# Side-chain swaps in a minibinder for aspartate kinase

The target is aspartate kinase from Bacillota, possibly a single domain of it.

Target sequence: MNLSPKITTVSDITLITLQKCPSELKFIANIFQRIAKLGVDVDMISLAPTQGAYTSVSFTISDNNLDKILSFTSELRNQRQVSAVASSGNCKISVYDAGMIDSPGVAAEVFDVASTVHADIRLITTSEVDISLLVTAADFQETLNALTKRFHD

Starting binder: IEIDKDKLVVLLLSRKDGKLKLYELTAKDMSVDLDYAELKPGETLTLNVSIKVPKDVEGTAEAFLFLYDDDNGVYELISNPVKVKVKVKNQ

Predicted complex (target, then binder):
Amino acid sequence: MNLSPKITTVSDITLITLQKCPSELKFIANIFQRIAKLGVDVDMISLAPTQGAYTSVSFTISDNNLDKILSFTSELRNQRQVSAVASSGNCKISVYDAGMIDSPGVAAEVFDVASTVHADIRLITTSEVDISLLVTAADFQETLNALTKRFHD
Amino acid sequence: IEIDKDKLVVLLLSRKDGKLKLYELTAKDMSVDLDYAELKPGETLTLNVSIKVPKDVEGTAEAFLFLYDDDNGVYELISNPVKVKVKVKNQ
């Protein structure tokens, strides 16, 4: 690997998973529109493959917005029987390099590193130039050190 | 769902100077009028929960009740928000 990517970190992240969501995109769009109206920035988003009429939607927020999101999810639970599951105090590690466009297999390297330290990866998002992983606080430092070692020297 | 007293967690959220403080209250921090129950979908259970409010909580806070899922290390929300008001004792 000839890349020297920039590795950045963000702490104090809550992962919210909405289970048994109606799988209709209009419903899911409405969820994120309502979250945006609360002034809450959503970062990582994942949508599971549909299981019949339902799916699971996961997203991350700053821990500092947890009260707003818990209030919103309780309303959603009452209205549509959507289940909300939370995990707080997580950390995001992002691996960025503009040269990743021309270097397939960087995601495989990141997974290989995470597997060697047995990291509990809660969510991954990728673009052509960026791979972000959400890990627990307990796994954060070891995962960060291993990624730094793999990609820097 | 199965409700076990030892799996109940109250998350108490208090905002001070724009910063949210999170307090995790477990079985040692509360008294619950239930040891165990099993709920089927659509069933309702009423619980009486008494909590020990941490000393540094001032003004109002919100409480949310969760079930801890030790298989996955996550918390499932099972209640609406409950407002908690703490009086300042200089009155």

All structures and outcomes here are computed rather than measured, so read every effect on binding as a prediction.

## Round 1: Leu13→Met and Leu20→Tyr

What verdict would you give Leu13→Met with Leu20→Tyr?

Prediction: Unfavourable; binding goes down. The parent sequence, meaning the best design so far, remains the starting binder.

On binder strand 2, Met13 keeps leucine's contacts with target Leu66 and Asp67 and adds Asn64. On strand 3, Tyr20 lies against target Asp63 and Asn64, giving up Leu66, Asp67 and a backbone hydrogen bond to Asn64. The ring may fit poorly, though either swap could be responsible.

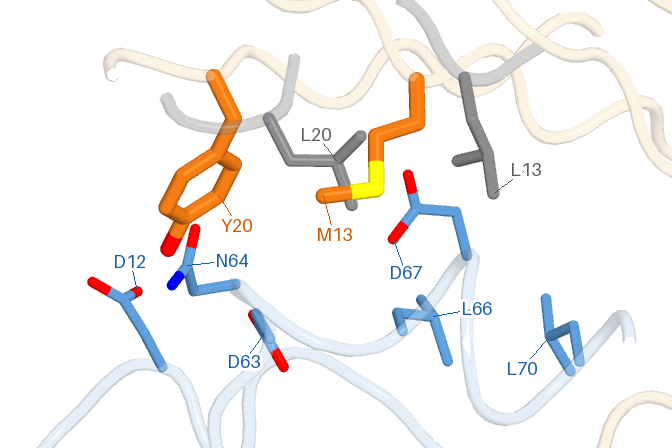
Leu20→Tyr and Leu13→Met, with old side chains gray, new ones orange, and target residues including Asn64, Leu66 and Asp67 blue. The close-ups each come from a single predicted structure, whose polar contacts are dashed; the text follows the consensus of the predictions, so the two can differ.

## Round 2: Glu62→Thr and Gly73→Lys

How do Glu62→Thr and Gly73→Lys change affinity for the target?

Prediction: They probably raise it, and both enter the parent sequence.

Glu62, on binder strand 7, holds a negative charge near the target's negative Asp67. Neutral threonine makes no lasting contact. Position 73, on strand 8, only grazes target Arg122 before and after. Relief of charge repulsion is the likeliest explanation, although neither swap is tested alone.

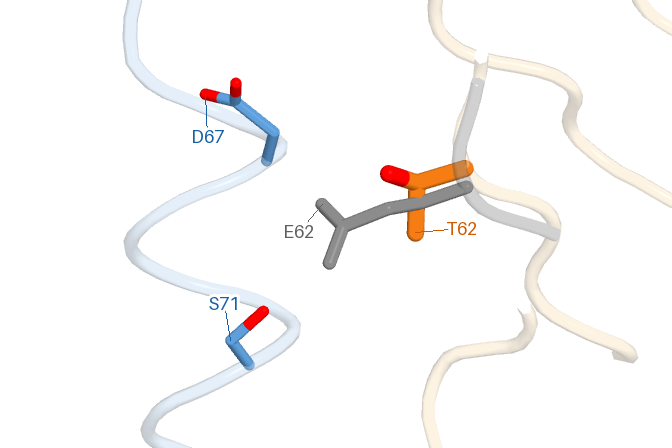
Glu62→Thr beside target Asp67 and Ser71.

## Round 3: Gly18→Tyr and Ile78→Val

Would Gly18→Tyr and Ile78→Val strengthen the binder's grip?

Prediction: No, binding stays roughly where it was, and the parent sequence stands.

Both sit in binder loops. Position 18 goes from brushing target Asn64 to hydrogen bonding with it, but through the backbone rather than the new ring. Valine at 78, like isoleucine, makes only glancing contact with target Arg77.

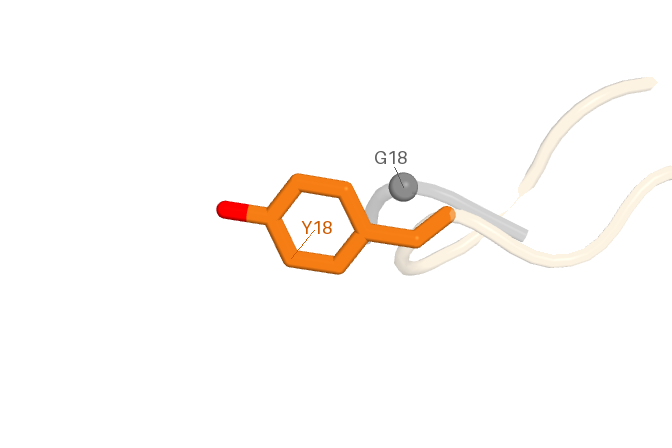
Gly18→Tyr, with no target residue near enough to draw.

## Round 4: Tyr75→His

Would you keep the Tyr75→His variant or drop it?

Prediction: Either way; binding hardly shifts. The parent sequence retains tyrosine.

This strand 8 residue forms a backbone-to-backbone hydrogen bond with target Ala86, and histidine preserves it. Binder Lys73 gains a backbone bond to target Arg122, without evident benefit.

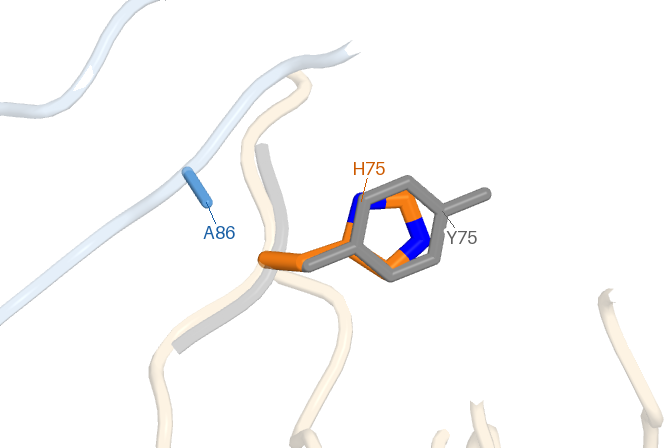
Tyr75→His next to target Ala86.

## Round 5: Leu22→Val and Phe66→Trp

How would you rate Leu22→Val with Phe66→Trp?

Prediction: Very harmful to binding, most likely. Neither is kept.

On binder strand 3, Leu22 rests against target Asp63 and Leu66, while the shorter valine scarcely reaches Leu66. On strand 7, Trp66 keeps phenylalanine's contact with target Leu70 and adds Ala86, and binder Asn80 gains a hydrogen bond to target Ser74. Lost packing or crowding by tryptophan could outweigh those gains.

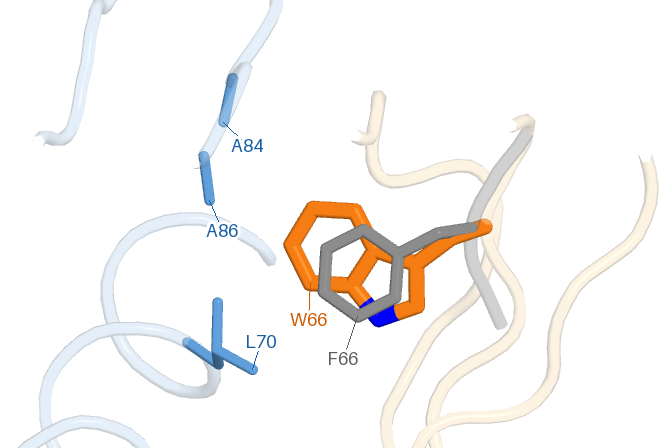
Phe66→Trp among target Leu70, Ala84 and Ala86.

## Round 6: Glu76→Asp and Asn80→Leu

What is your verdict on Glu76→Asp with Asn80→Leu?

Prediction: Strongly unfavourable; binding falls sharply, and the pair is discarded.

In the parent sequence, Glu76 on strand 8 leans on target Val85, and loop residue Asn80 hydrogen bonds to target Asn78. Aspartate has less reach, and leucine's side chain cannot hydrogen bond. Either could matter, but the variant has no reliable docked structure in which to check.

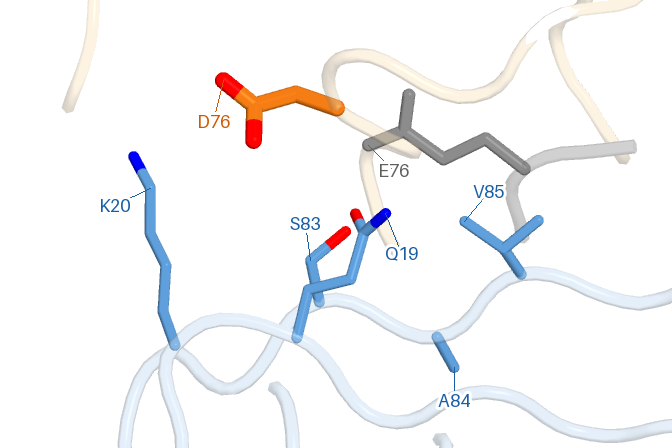
Glu76→Asp overlaid on the parent's pose, near target residues including Ser83, Ala84 and Val85.

## Round 7: Phe66→Met

What does Phe66→Met do to affinity?

Prediction: It probably raises it, so Met66 joins the parent sequence.

Methionine only skims target Leu70, where the ring sat snugly. Binder Phe64 gains contact with target Asp67, while binder Leu22 loses its packing against target Leu66. A flexible side chain may let its neighbours settle better, but the contacts alone do not explain the gain.

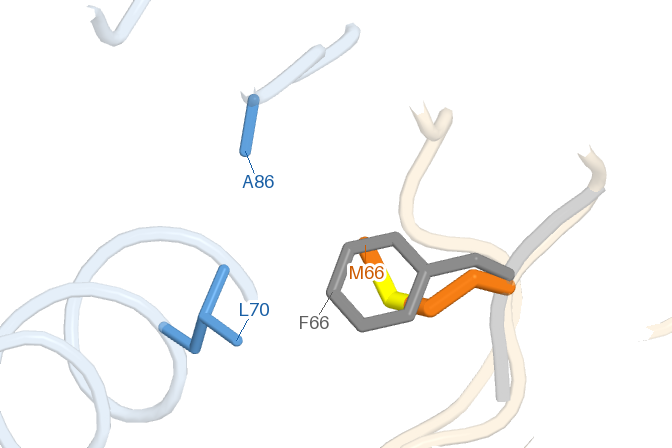
Phe66→Met near target Leu70 and Ala86.

## Round 8: Lys19→His and Asn72→Gln

Would Lys19→His and Asn72→Gln tighten the binder's hold?

Prediction: No, binding stays about level. Neither is carried forward.

Position 19 on binder strand 3 just brushes target Asn64, as loop position 72 does target Arg122. The swaps leave both contacts marginal, which suggests these side chains contribute little.

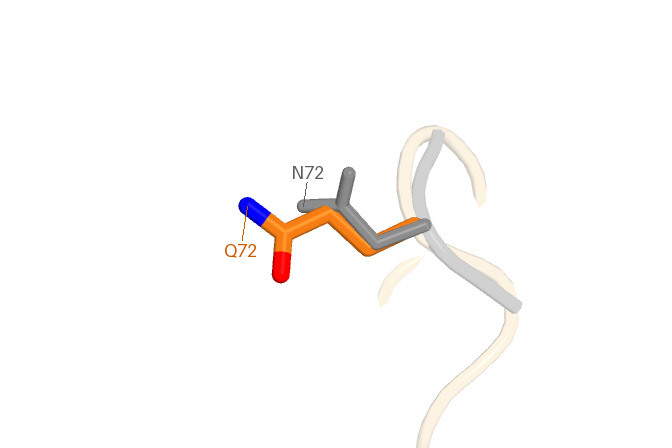
Asn72→Gln, with no target residue close enough to show.

## Round 9: Lys19→Gln and Tyr75→Phe

Would you keep or drop Lys19→Gln with Tyr75→Phe?

Prediction: Either would do; binding is much the same, and the parent sequence is unchanged.

Binder Gln19 stays on the fringe of target Asn64, and binder Phe75 maintains the backbone bond to target Ala86. Tyrosine's hydroxyl therefore looks dispensable.

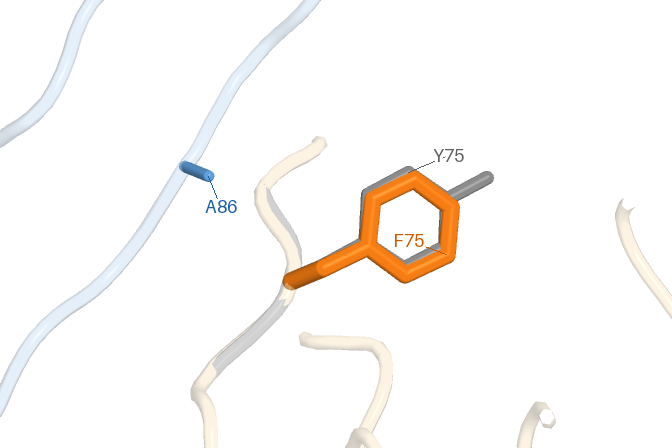
Tyr75→Phe beside target Ala86.

## Round 10: Arg15→Tyr

How does Arg15→Tyr rate as a modification?

Prediction: Harmful to binding, most likely. Arginine stays.

From binder strand 2, Arg15 forms a salt bridge with target Asp67 and a hydrogen bond to the backbone of target Asn64. Tyrosine touches and hydrogen bonds to Asp67, but carries no charge. The bond to Asn64 disappears, as does one from binder Gly18. New packing between binder Leu77 and target Leu70 apparently cannot compensate.

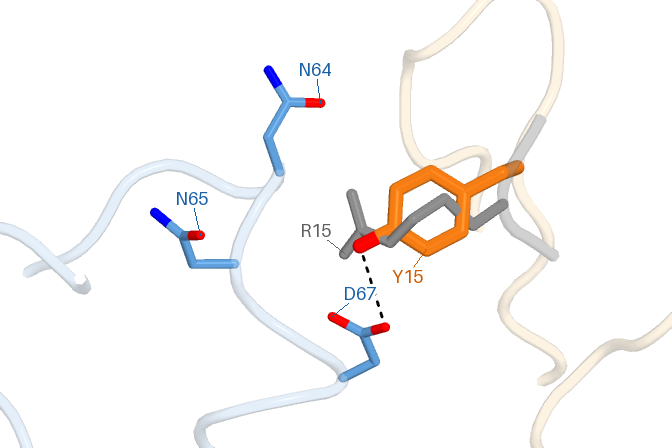
Arg15→Tyr with target Asn64, Asn65 and Asp67.

## Round 11: Phe64→Tyr and Asn80→Lys

What verdict do Phe64→Tyr and Asn80→Lys deserve?

Prediction: Unfavourable; binding goes down a long way. Both are dropped.

Phe64, on binder strand 7, lies across Asp67, Leu70 and Ser71 of the target helix. Tyrosine still meets Leu70, but now hydrogen bonds to Ser71 and the Asp67 backbone. Binder Lys80 touches target Asn78 without asparagine's hydrogen bond. That loss, or the cost of stripping water from a hydroxyl, may exceed what the new bonds return.

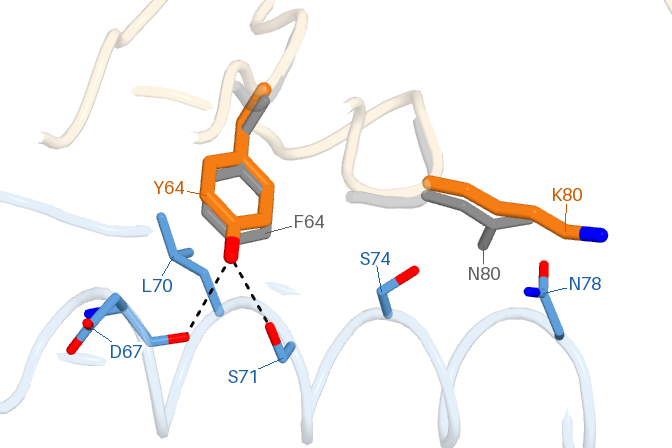
Phe64→Tyr and Asn80→Lys along target Asp67, Leu70, Ser71, Ser74 and Asn78.

## Round 12: Leu11→Ala and Leu20→Met

How does affinity respond to Leu11→Ala with Leu20→Met?

Prediction: It probably drops steeply, so the parent sequence stands.

Alanine on binder strand 2 loses leucine's faint contact with target Leu70. Met20 retains the backbone bond to target Asn64 but trades Leu66 for Asp63. Elsewhere, binder Leu77 and Ser79 gain contacts, while binder Gly18 lets go of target Asn64 and binder Phe64 of target Asp67 and Ser71. One or both leucines may help seat the binder against the helix.

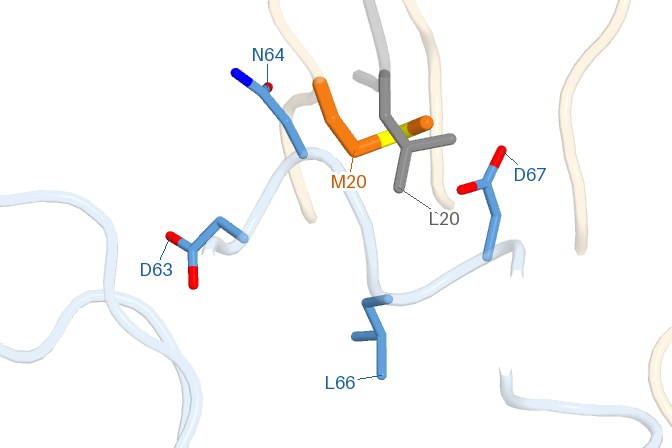
Leu20→Met near target Asp63, Asn64, Leu66 and Asp67.

## Round 13: Leu47→Ile

Would Leu47→Ile strengthen the grip on the target?

Prediction: No, binding remains about the same, and leucine is retained.

Neither side chain makes a persistent target contact from this binder loop, so the swap presumably has little to act on.

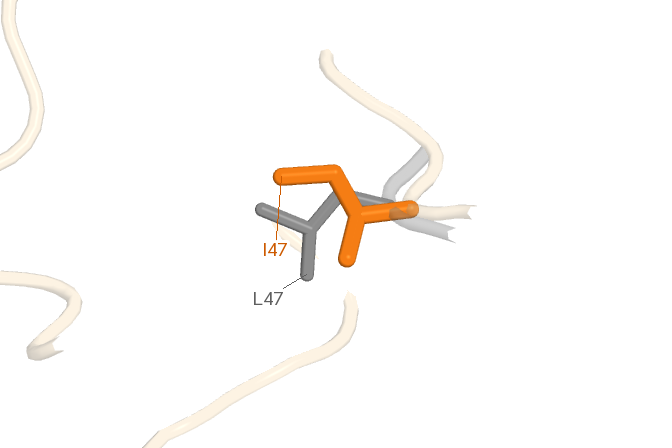
Leu47→Ile, with no target residue within drawing range.

## Round 14: Leu13→Phe

Is Leu13→Phe one to keep or to drop?

Prediction: Either way; binding holds level. The parent sequence keeps Leu13.

Phenylalanine adds target Leu70 to leucine's contacts with Leu66 and Asp67, and binder Met66 also settles against Leu70. However, binder Leu20 loses target Leu66, so the gains and the loss may cancel.

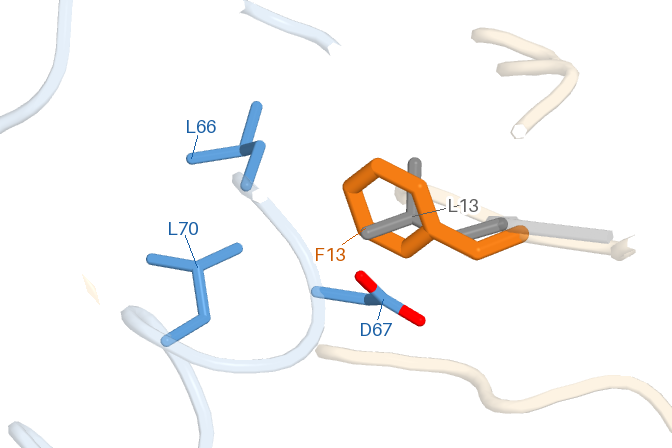
Leu13→Phe against target Leu66, Asp67 and Leu70.

## Round 15: Tyr75→Ala

How would you rate Tyr75→Ala for binding?

Prediction: Severely harmful, most likely. Tyrosine stays.

The backbone bond to target Ala86 vanishes, the binder shifts position, and its Phe64 loses target Asp67. Alanine has the same backbone atoms, so the side chain seems to matter indirectly. Since histidine and phenylalanine are tolerated, a ring may brace strand 8 for pairing.

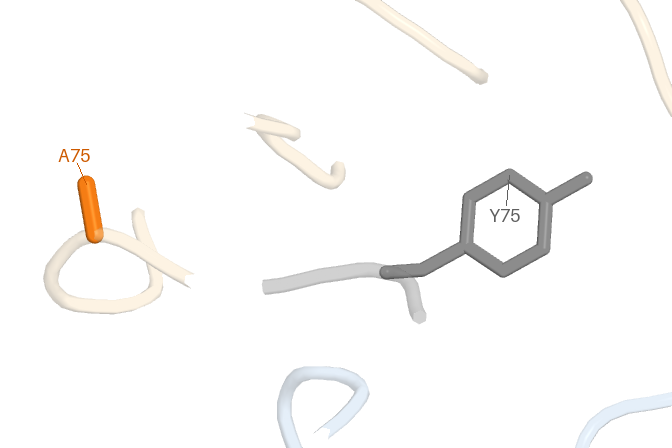
Tyr75→Ala, with the old binder overlaid on the new pose and no target residue near enough to draw.

## Round 16: Asp4→Glu and Leu11→Phe

What verdict would you give Asp4→Glu with Leu11→Phe?

Prediction: Favourable; binding goes up. Both pass into the parent sequence.

Position 4, on binder strand 1, has no stable target contact either way. Phe11 presses against target Leu66, whereas leucine only grazed target Leu70. Binder Leu77 also gains Leu70, while binder Phe64 loses target Asp67. Fuller hydrophobic packing is a plausible cause, though the pair's effects cannot be separated.

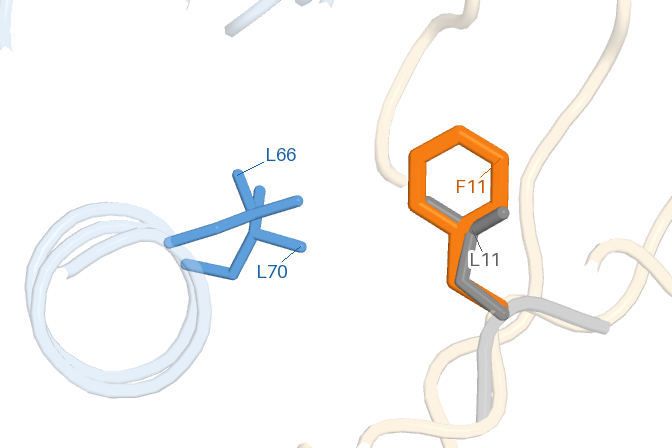
Leu11→Phe beside target Leu66 and Leu70.

## Round 17: Tyr75→Val

How does Tyr75→Val change affinity?

Prediction: It probably lowers it greatly, and the swap is rejected.

Tyrosine's backbone pairs with target Ala86, but the valine variant cannot be placed on the target with confidence. Valine usually suits strands, so its failure alongside alanine suggests that this position needs a ring.

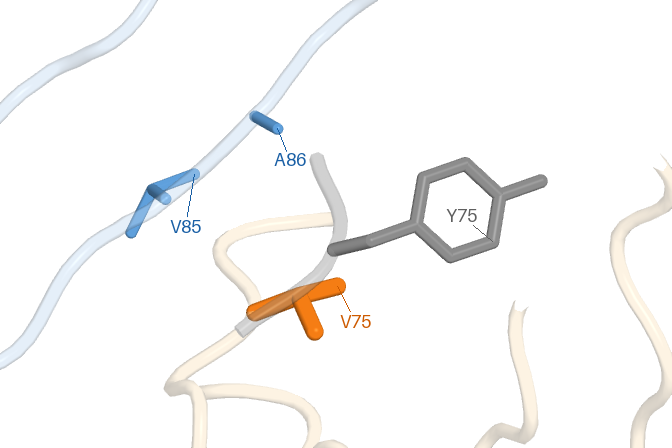
Tyr75→Val near target Val85 and Ala86.

## Round 18: Leu20→Trp and Glu76→Arg

Would Leu20→Trp and Glu76→Arg give a firmer grip?

Prediction: No, they weaken it drastically. Neither is adopted.

Binder Leu20 nestles against target Asn64, Leu66 and Asp67, while binder Glu76 hydrogen bonds to target Ser83 and touches Val85. Tryptophan's bulk or arginine's reversed charge could disrupt these contacts, but no dependable pose emerges to show which.

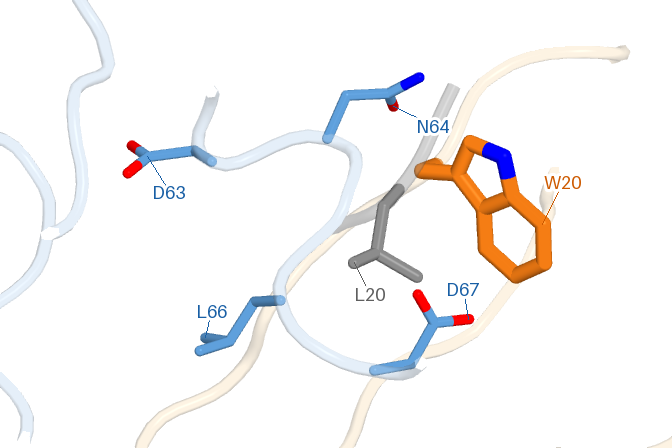
Leu20→Trp overlaid on the parent's pose, with target Asp63, Asn64, Leu66 and Asp67.

## The final design: Asp4→Glu, Leu11→Phe, Glu62→Thr, Phe66→Met and Gly73→Lys

The best design combines the swaps from rounds 2, 7 and 16. It is predicted to bind far better than the start, with a confidently modelled interface.

Final sequence: IEIEKDKLVVFLLSRKDGKLKLYELTAKDMSVDLDYAELKPGETLTLNVSIKVPKDVEGTATAFLMLYDDDNKVYELISNPVKVKVKVKNQ

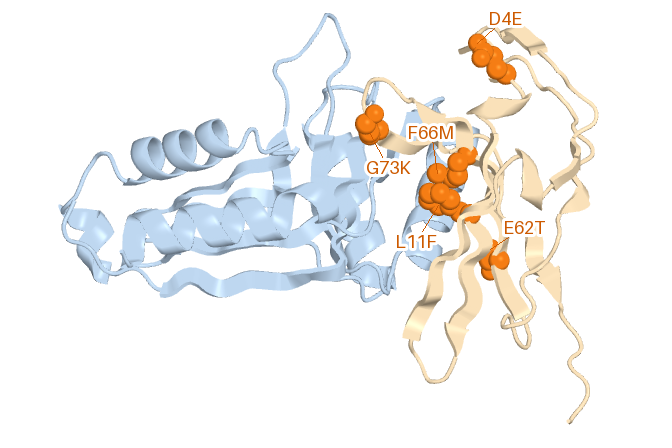
The final complex, with the target pale blue, the binder pale orange and side chains that differ from the start as orange spheres.

## What this target wants from a binder

Along the target helix, the predictions favour hydrophobic cover for Leu66 and Leu70, supplied by binder Phe11, Leu13, Leu20, Phe64 and Leu77. Binder position 13 also accepts phenylalanine, while position 66 does better with methionine than phenylalanine. Near target Asp67, they favour a positive Arg15 on the binder and, apparently, no negative charge at 62.

At the target strand, they favour backbone pairing from binder Tyr75 and Leu77 to Ala86 and Ala84. Position 75 does best with an aromatic ring, so avoid alanine and valine there. Binder Glu76 and Asn80 supply polar side chains for hydrogen bonds to target Ser83 and Asn78.

Every variant replacing binder Leu20, Phe64, Glu76 or Asn80 is predicted to bind worse. Each also carries a second swap, so the blame is uncertain, but the predictions favour leaving these residues alone.